A nanobody against a FecR domain-containing protein

An isoleucine on a strand of this FecR domain-containing protein from Sphingomonadaceae offers a binder both a hydrophobic side chain to lean on and a backbone to pair with. Here its partner is a 124-residue nanobody. All structures and outcomes below are computed predictions, untested by experiment.

Target sequence: MLSFDQAKLADVAAEFNRYNDHKLVIADSNAAAIRIGGTFQASNVQVFARLLRDAYGLRIDRMGDEVTISS

Starting nanobody: QVQLVESGGGLVQTGDSLRLSCAASGRTSSDYAMGWFRQAPGKERELVAAILSSSGNPYYADFAKGRFTISRDNAKNMLYLRMSSLKPEDTAVYYCAAIPRDAVTLVPDSVAYWGQGTQVTVSS

A model of the two together, with the target as the first chain:
């Protein structure tokens, strides 16, 4: 379980990348600075990516081993 | 150590096409994602396109989708940006960039090596 209290998405993505084969890549500065709070399963990056799309309105592009996030 | 040299910039008219080239020296093929950034007068550098390191798949900024094509020739250690349907707002200095393979973000602060840049000017 990973727990965040208003952490920058760039830092959150770095933590998920320690536990997942599919890597998160943040493609713009606005997305990188978004603050994230909550508790998430470390190994389930797909659920986290869906939250980013649905709750934060971010664009999620899956390209092979990478999941690219942009605003 | 990586050195990047851009070429192919110039003055063109609205609607024209232009191909930028970046010659890389050193070890770039497997250790780095490669990309293009641009900086218009009075603005910050922004990502144009990148080739992601593991898949080789391109990522494009919204303004570049459908108009620009990034490609990489690993045998020649070259990165290209073909720009079509150019507009005055594409006027900028274009920079070749090497981004560490393990970088989490594709923003200027993540870039390990920059080229010196090549000017593209699009007249109306």
């Amino acid at each position: 379980m990973l727990s965040f209290d208003q952490a920058k998405l760039a830092d959150v993505a770095a933590e998920f990348n320690r536990y997942n084969d599919h890597k998160l890549v943040i493609a713009d500065s606005n997305a990188a600075a978004i603050r994230i709070g909550g508790t998430f399963q470390a190994s389930n990056v797909q659920v986290f990516a869906r939250l980013l799309r649905d709750a934060y309105g971010l664009r999620i592009d899956r390209m092979g081993d990478e999941v690219t996030i942009s605003s | 150590q990586v050195q990047l040299v851009e070429s192919g910039g110039g003055l063109v008219q609205t609607g024209d096409s232009l191909r930028l080239s970046c010659a890389a020296s050193g070890r770039t093929s497997s250790d780095y994602a490669m990309g293009w950034f641009r900086q218009a007068p009075g603005k910050e550098r922004e990502l144009v396109a990148a080739i992601l390191s593991s898949s080789g798949n391109p990522y494009y900024a919204d303004f570049a989708k459908g108009r620009f094509t990034i490609s990489r020739d690993n045998a020649k250690n070259m990165l290209y940006l073909r720009m079509s349907s150019l507009k005055p707002e594409d006027t900028a200095v274009y920079y070749c960039a090497a981004i560490p393979r393990d970088a989490v973000t594709l923003v200027p602060d993540s870039v390990a090596y920059w080229g010196q840049g090549t000017q593209v000017t699009v007249s109306s």

Numbering runs sequentially along each chain, without an antibody scheme. The isoleucine is target I26, and CDR3 residues V104 and L106 form backbone hydrogen bonds with it. V104 also lies against target A13 and A14 on a helix, and L106 against target V25 and A27. CDR2 meets a more polar patch around target M63 and E66. Each mutant is made from the current lead, initially the starting nanobody, and compared with it.

1. The first mutant combines D31T, T105V and V107D. Binder D31 has no steady target contact, T105 rests on target I26, and V107 on target D28 and S29. Predicted affinity is about the same, and the lead stays. T31 remains free, V105 touches target A10, I26 and A32, and D107 only grazes target S29. Binder S55 loses its hydrogen bond to target E66. Added and lost contacts may offset each other.

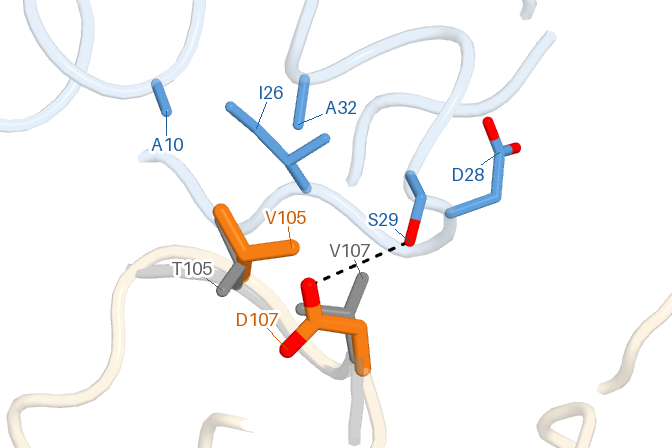
T105V and V107D beside target A10, I26, D28, S29 and A32, with old side chains gray, new ones orange and target residues blue. Here and below, any dashes link polar atoms that lie close in one sampled model; the description keeps to bonds found in a majority of the models.

2. P108S replaces a CDR3 proline that makes no lasting contact with the target. The mutant ranks level with the lead and is not kept. Serine also stays clear of the target, and the loop apparently does not need proline's rigidity here.

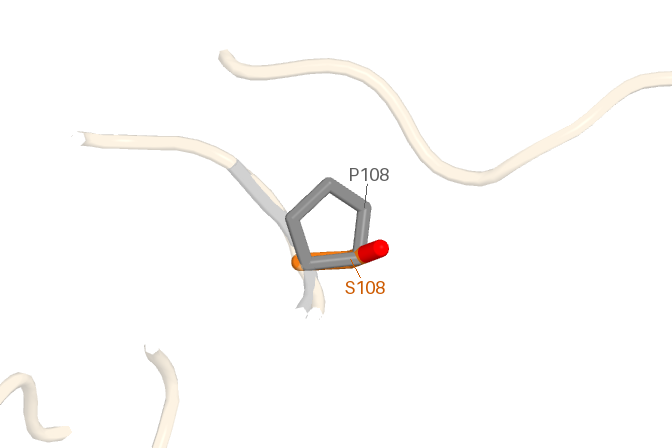
P108S, with no target residue near enough to be drawn.

3. T105L puts a larger, wholly hydrophobic side chain in place of the threonine on target I26. Predicted affinity decreases. The mutant has no reliable binding pose, so its contacts cannot be read. Since valine, about the size of threonine, was tolerated in mutant 1, leucine may be too bulky.

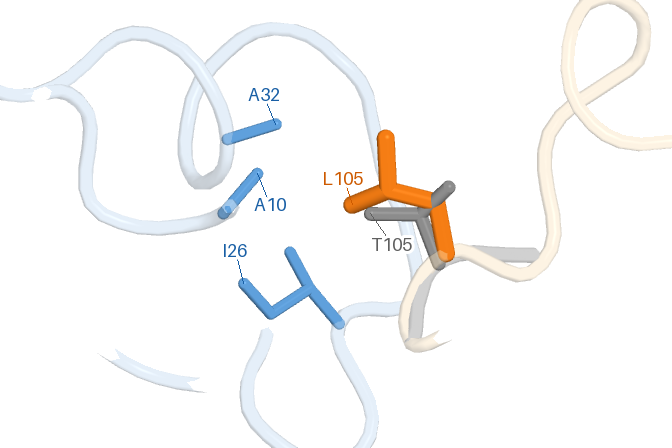
T105L near target A10, I26 and A32.

4. S55T adds a methyl group to a CDR2 serine that hydrogen-bonds to target E66. There is no appreciable predicted change, and the lead stands. T55 makes no steady contact, and binder S54 also loses its bond to E66. These bonds seem to contribute little in this design, perhaps because water competes for them.

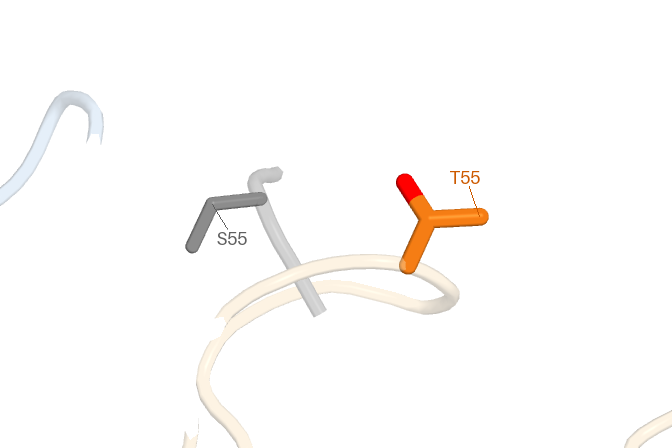
S55T, with the old binder laid onto the new pose and no target residue near enough to be drawn.

5. S54G removes a hydroxyl bonded to target E66, while T105P replaces the threonine against target I26. The result is a large predicted loss, with no dependable pose. Proline could distort the CDR3 backbone where it pairs with the target, and glycine could loosen CDR2, but their effects cannot be separated.

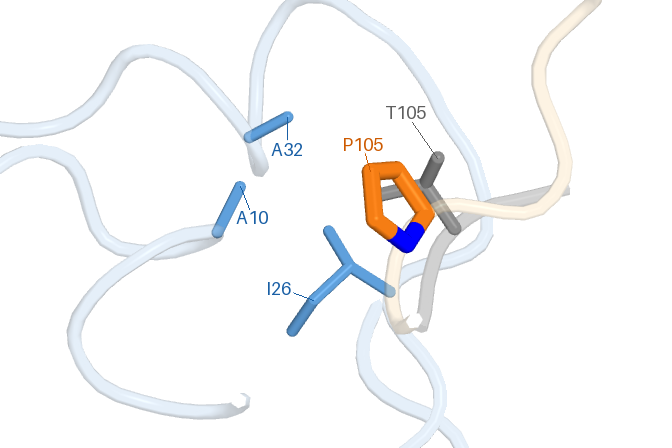
T105P near target A10, I26 and A32.

6. S53T and Y59F both alter CDR2. Binder S53 only brushes target E66; Y59 lies on target A27 and T68 and hydrogen-bonds to target S70. Predicted affinity increases, and this mutant becomes the current lead. T53 remains marginal. F59 gives up the hydrogen bond but contacts target A27, R59, D61 and T68, while the backbone of binder Y60 bonds to target R59. Losing the hydroxyl may let the ring settle more favorably, although neither substitution is tested alone.

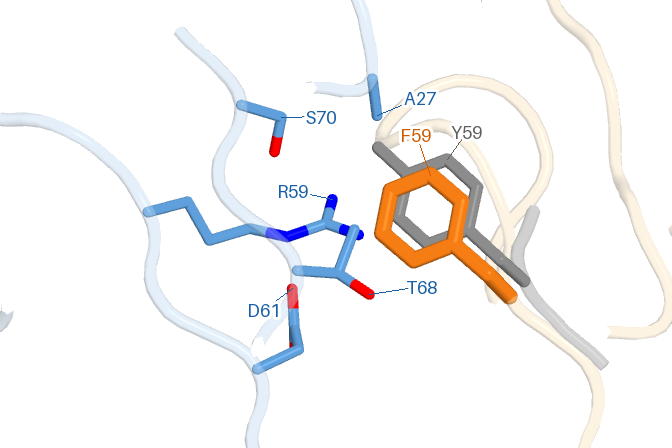
Y59F among target A27, R59, D61, T68 and S70.

7. S54N, F59Q and P108H change the serine bonded to target E66, the ring on target A27, R59, D61 and T68, and the non-contacting proline. The mutant ranks far worse and yields no trustworthy pose. Exchanging a broad aromatic face for flexible, polar glutamine is a plausible cause, though the other substitutions may share in it.

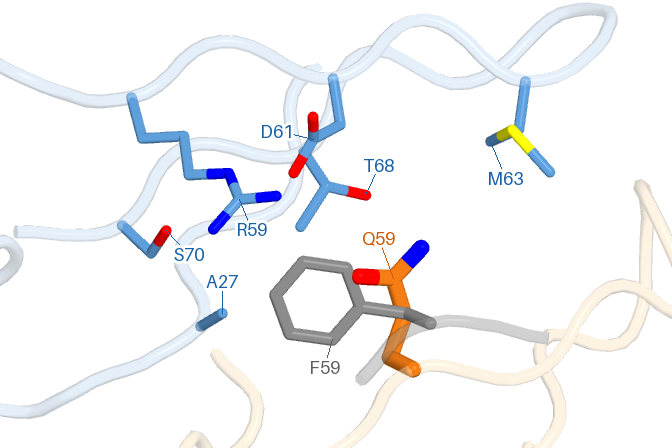
F59Q near target A27, R59, D61, M63, T68 and S70.

8. T53N, S54K and P58S come together in CDR2. Binder T53 skims target E66, S54 hydrogen-bonds to it, and P58 skims target M63. Predicted affinity holds steady, so none is retained. N53 and S58 stay peripheral, K54 lies against E66 and bonds to it through the backbone, and binder F59 gains contact with M63. Lysine forms no evident salt bridge, and the new contacts bring no net benefit.

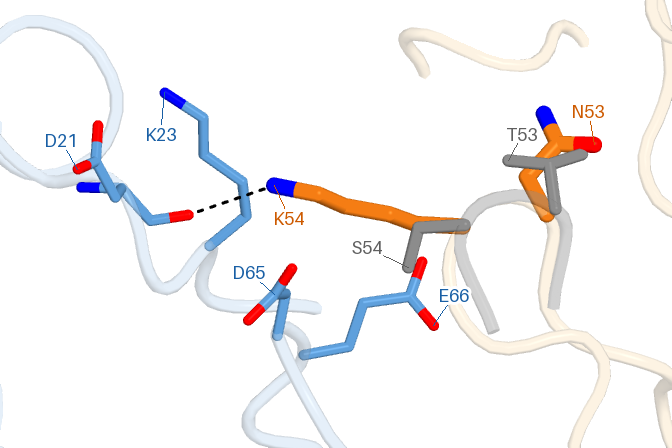
S54K and T53N near target D21, K23, D65 and E66.

9. T105I keeps the branched shape of the threonine on target I26 but is larger and nonpolar. Predicted affinity decreases sharply, and no pose is assigned with confidence. Together with leucine, this suggests a tight size limit: even one carbon more than valine may disturb the neighboring backbone pairing.

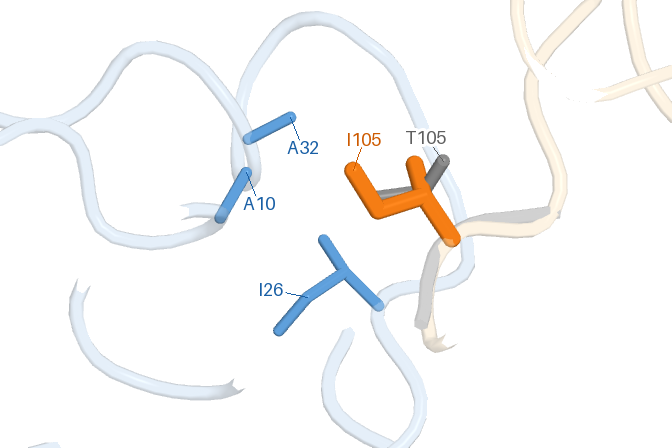
T105I near target A10, I26 and A32.

10. L52F accompanies T105I, enlarging side chains that rest on target E66 and I26, respectively. This mutant ranks worse than the lead, and its placement is uncertain. Isoleucine alone suffices for a predicted loss, so little can be concluded about phenylalanine.

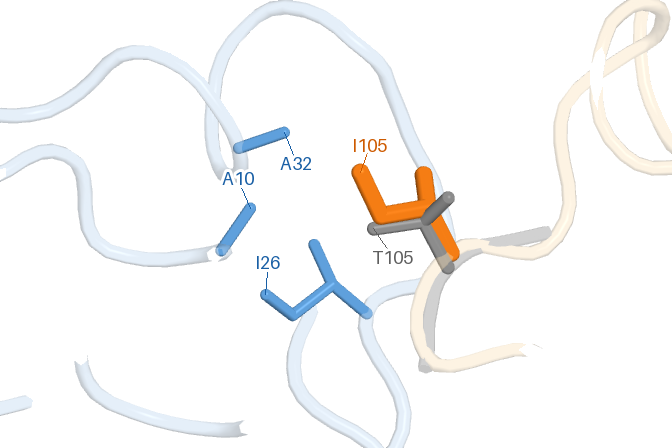
T105I, from the mutant also carrying L52F, near target A10, I26 and A32.

11. S55Y, N57G and P58V replace a serine bonded to target E66, an asparagine lying on target M63, and a proline at that methionine's fringe. A predicted loss follows. Y55 now contacts and hydrogen-bonds to target D65, while G57 and V58 scarcely reach M63. The new bond may not make up for reduced cover of the methionine or a more flexible loop.

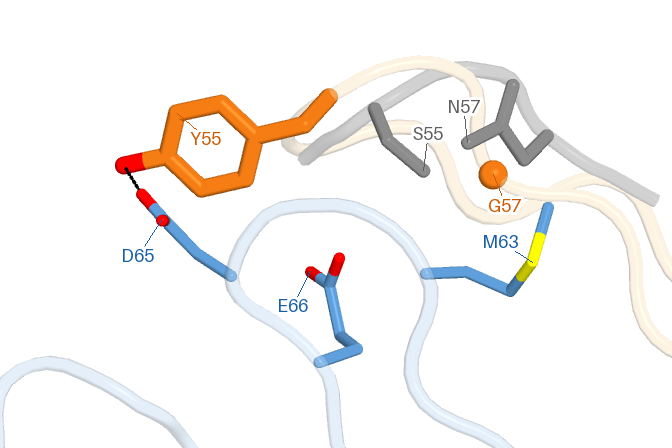
S55Y and N57G near target M63, D65 and E66.

12. P58T replaces the proline skimming target M63, and F59Y returns a hydroxyl to the ring on target A27, R59, D61 and T68. Predicted affinity decreases, with no reliable pose to inspect. This agrees with the preference for phenylalanine suggested by mutant 6, but P58T could also be responsible.

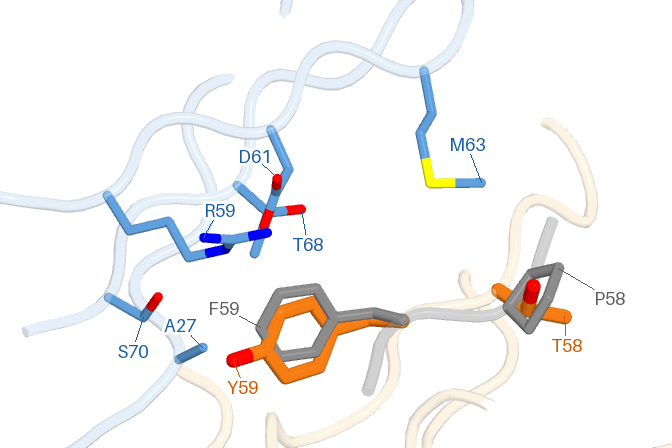
F59Y and P58T near target A27, R59, D61, M63, T68 and S70.

13. S54R and V107D introduce charges in place of the serine bonded to target E66 and the valine against target D28 and S29. The pair ranks worse, and the pose is unresolved. Aspartate could be repelled by target D28, yet it was tolerated in mutant 1, so the cause remains open.

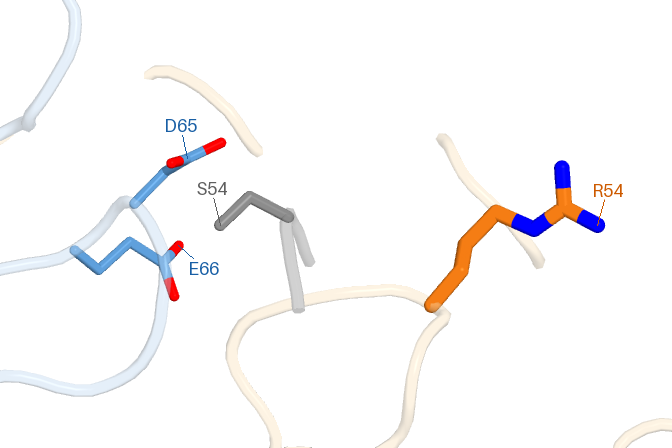
S54R near target D65 and E66, with the mutant laid onto the earlier design's pose.

14. T53S restores serine at a position brushing target E66, N57R replaces the asparagine on target M63, and V107L enlarges the valine on target D28 and S29. A predicted gain makes this the current lead. S53 has no steady contact, R57 lightly touches target R62 and M63, and L107 keeps valine's partners. Binder S55 loses its bond to E66, and binder F59 and Y60 lose their contacts with target R59. Leucine may fit more snugly, but the contacts do not explain the gain or single out a substitution.

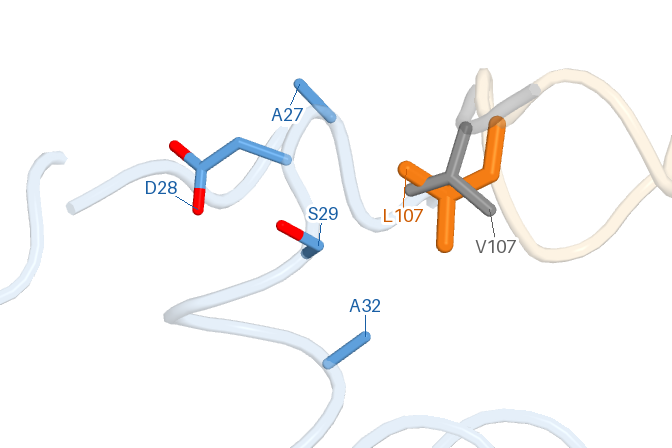
V107L near target A27, D28, S29 and A32.

15. S54R is made alone, replacing a serine that has no steady target contact in the current lead. Predicted affinity increases, and the substitution is kept. R54 lies against target K23 and E66 and makes a backbone hydrogen bond to E66. Binder S55 now bonds to E66 and to the backbone of target M63. The long side chain probably helps seat CDR2. Given mutant 13, that benefit appears to depend on the rest of the binder.

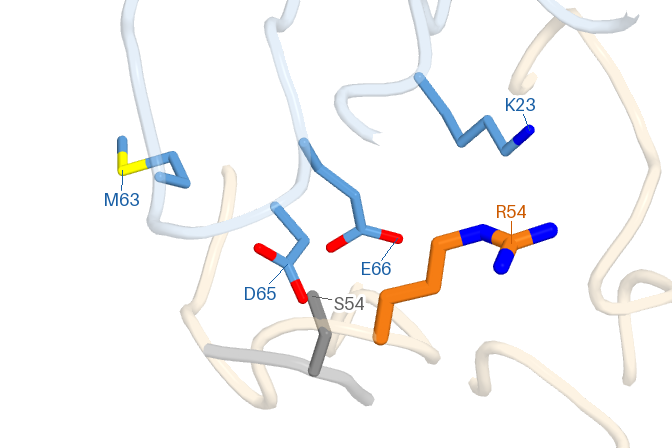
S54R near target K23, M63, D65 and E66.

16. R54S, T105S and L107T shorten the side chains on target K23 and E66, on I26, and on D28 and S29, respectively. The predicted loss is large, and no convincing pose remains. Reversing the preceding gain probably accounts for part of it, and thinner CDR3 packing may add to it.

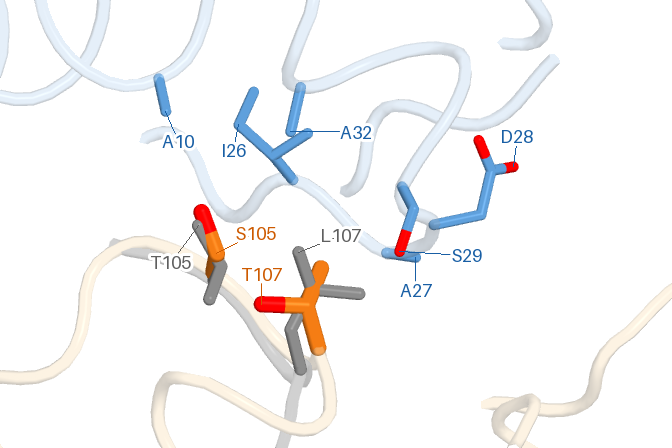
L107T and T105S near target A10, I26, A27, D28, S29 and A32.

The best design is mutant 15, which differs from the start by S54R, N57R, Y59F and V107L. It ranks far better than the starting nanobody, and its interface is predicted with confidence.

Final nanobody: QVQLVESGGGLVQTGDSLRLSCAASGRTSSDYAMGWFRQAPGKERELVAAILSRSGRPFYADFAKGRFTISRDNAKNMLYLRMSSLKPEDTAVYYCAAIPRDAVTLLPDSVAYWGQGTQVTVSS

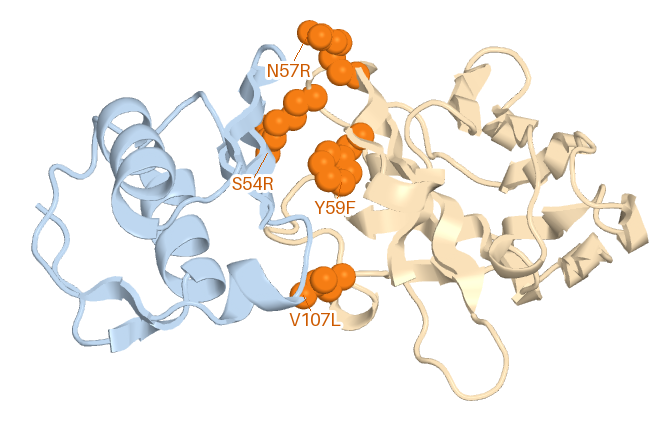
The whole final complex, with the target pale blue, the binder pale orange and side chains that differ from the start as orange spheres.

The predictions favor a CDR3 that pairs its backbone with target I26 through V104 and L106, both left unchanged throughout. Between them, binder position 105 needs a compact side chain: threonine serves and valine appears tolerated, whereas leucine and isoleucine are best avoided, as probably is proline. Leucine at binder position 107 covers target D28 and S29, though its own contribution is not isolated.

In CDR2, the predictions favor an aromatic ring at position 59, probably phenylalanine, over target A27 and T68, and arginine at position 54 against target K23 and E66. Binder L52, S55 and R57 gather around target M63, with S55 also bonding to target E66. In the framework, binder D62 forms a salt bridge with target R59, although the like charge of binder K65 remains nearby. Overall, the modelled site rewards close fit around the paired backbone, and an extra hydrogen bond or contact is no guarantee of higher predicted affinity.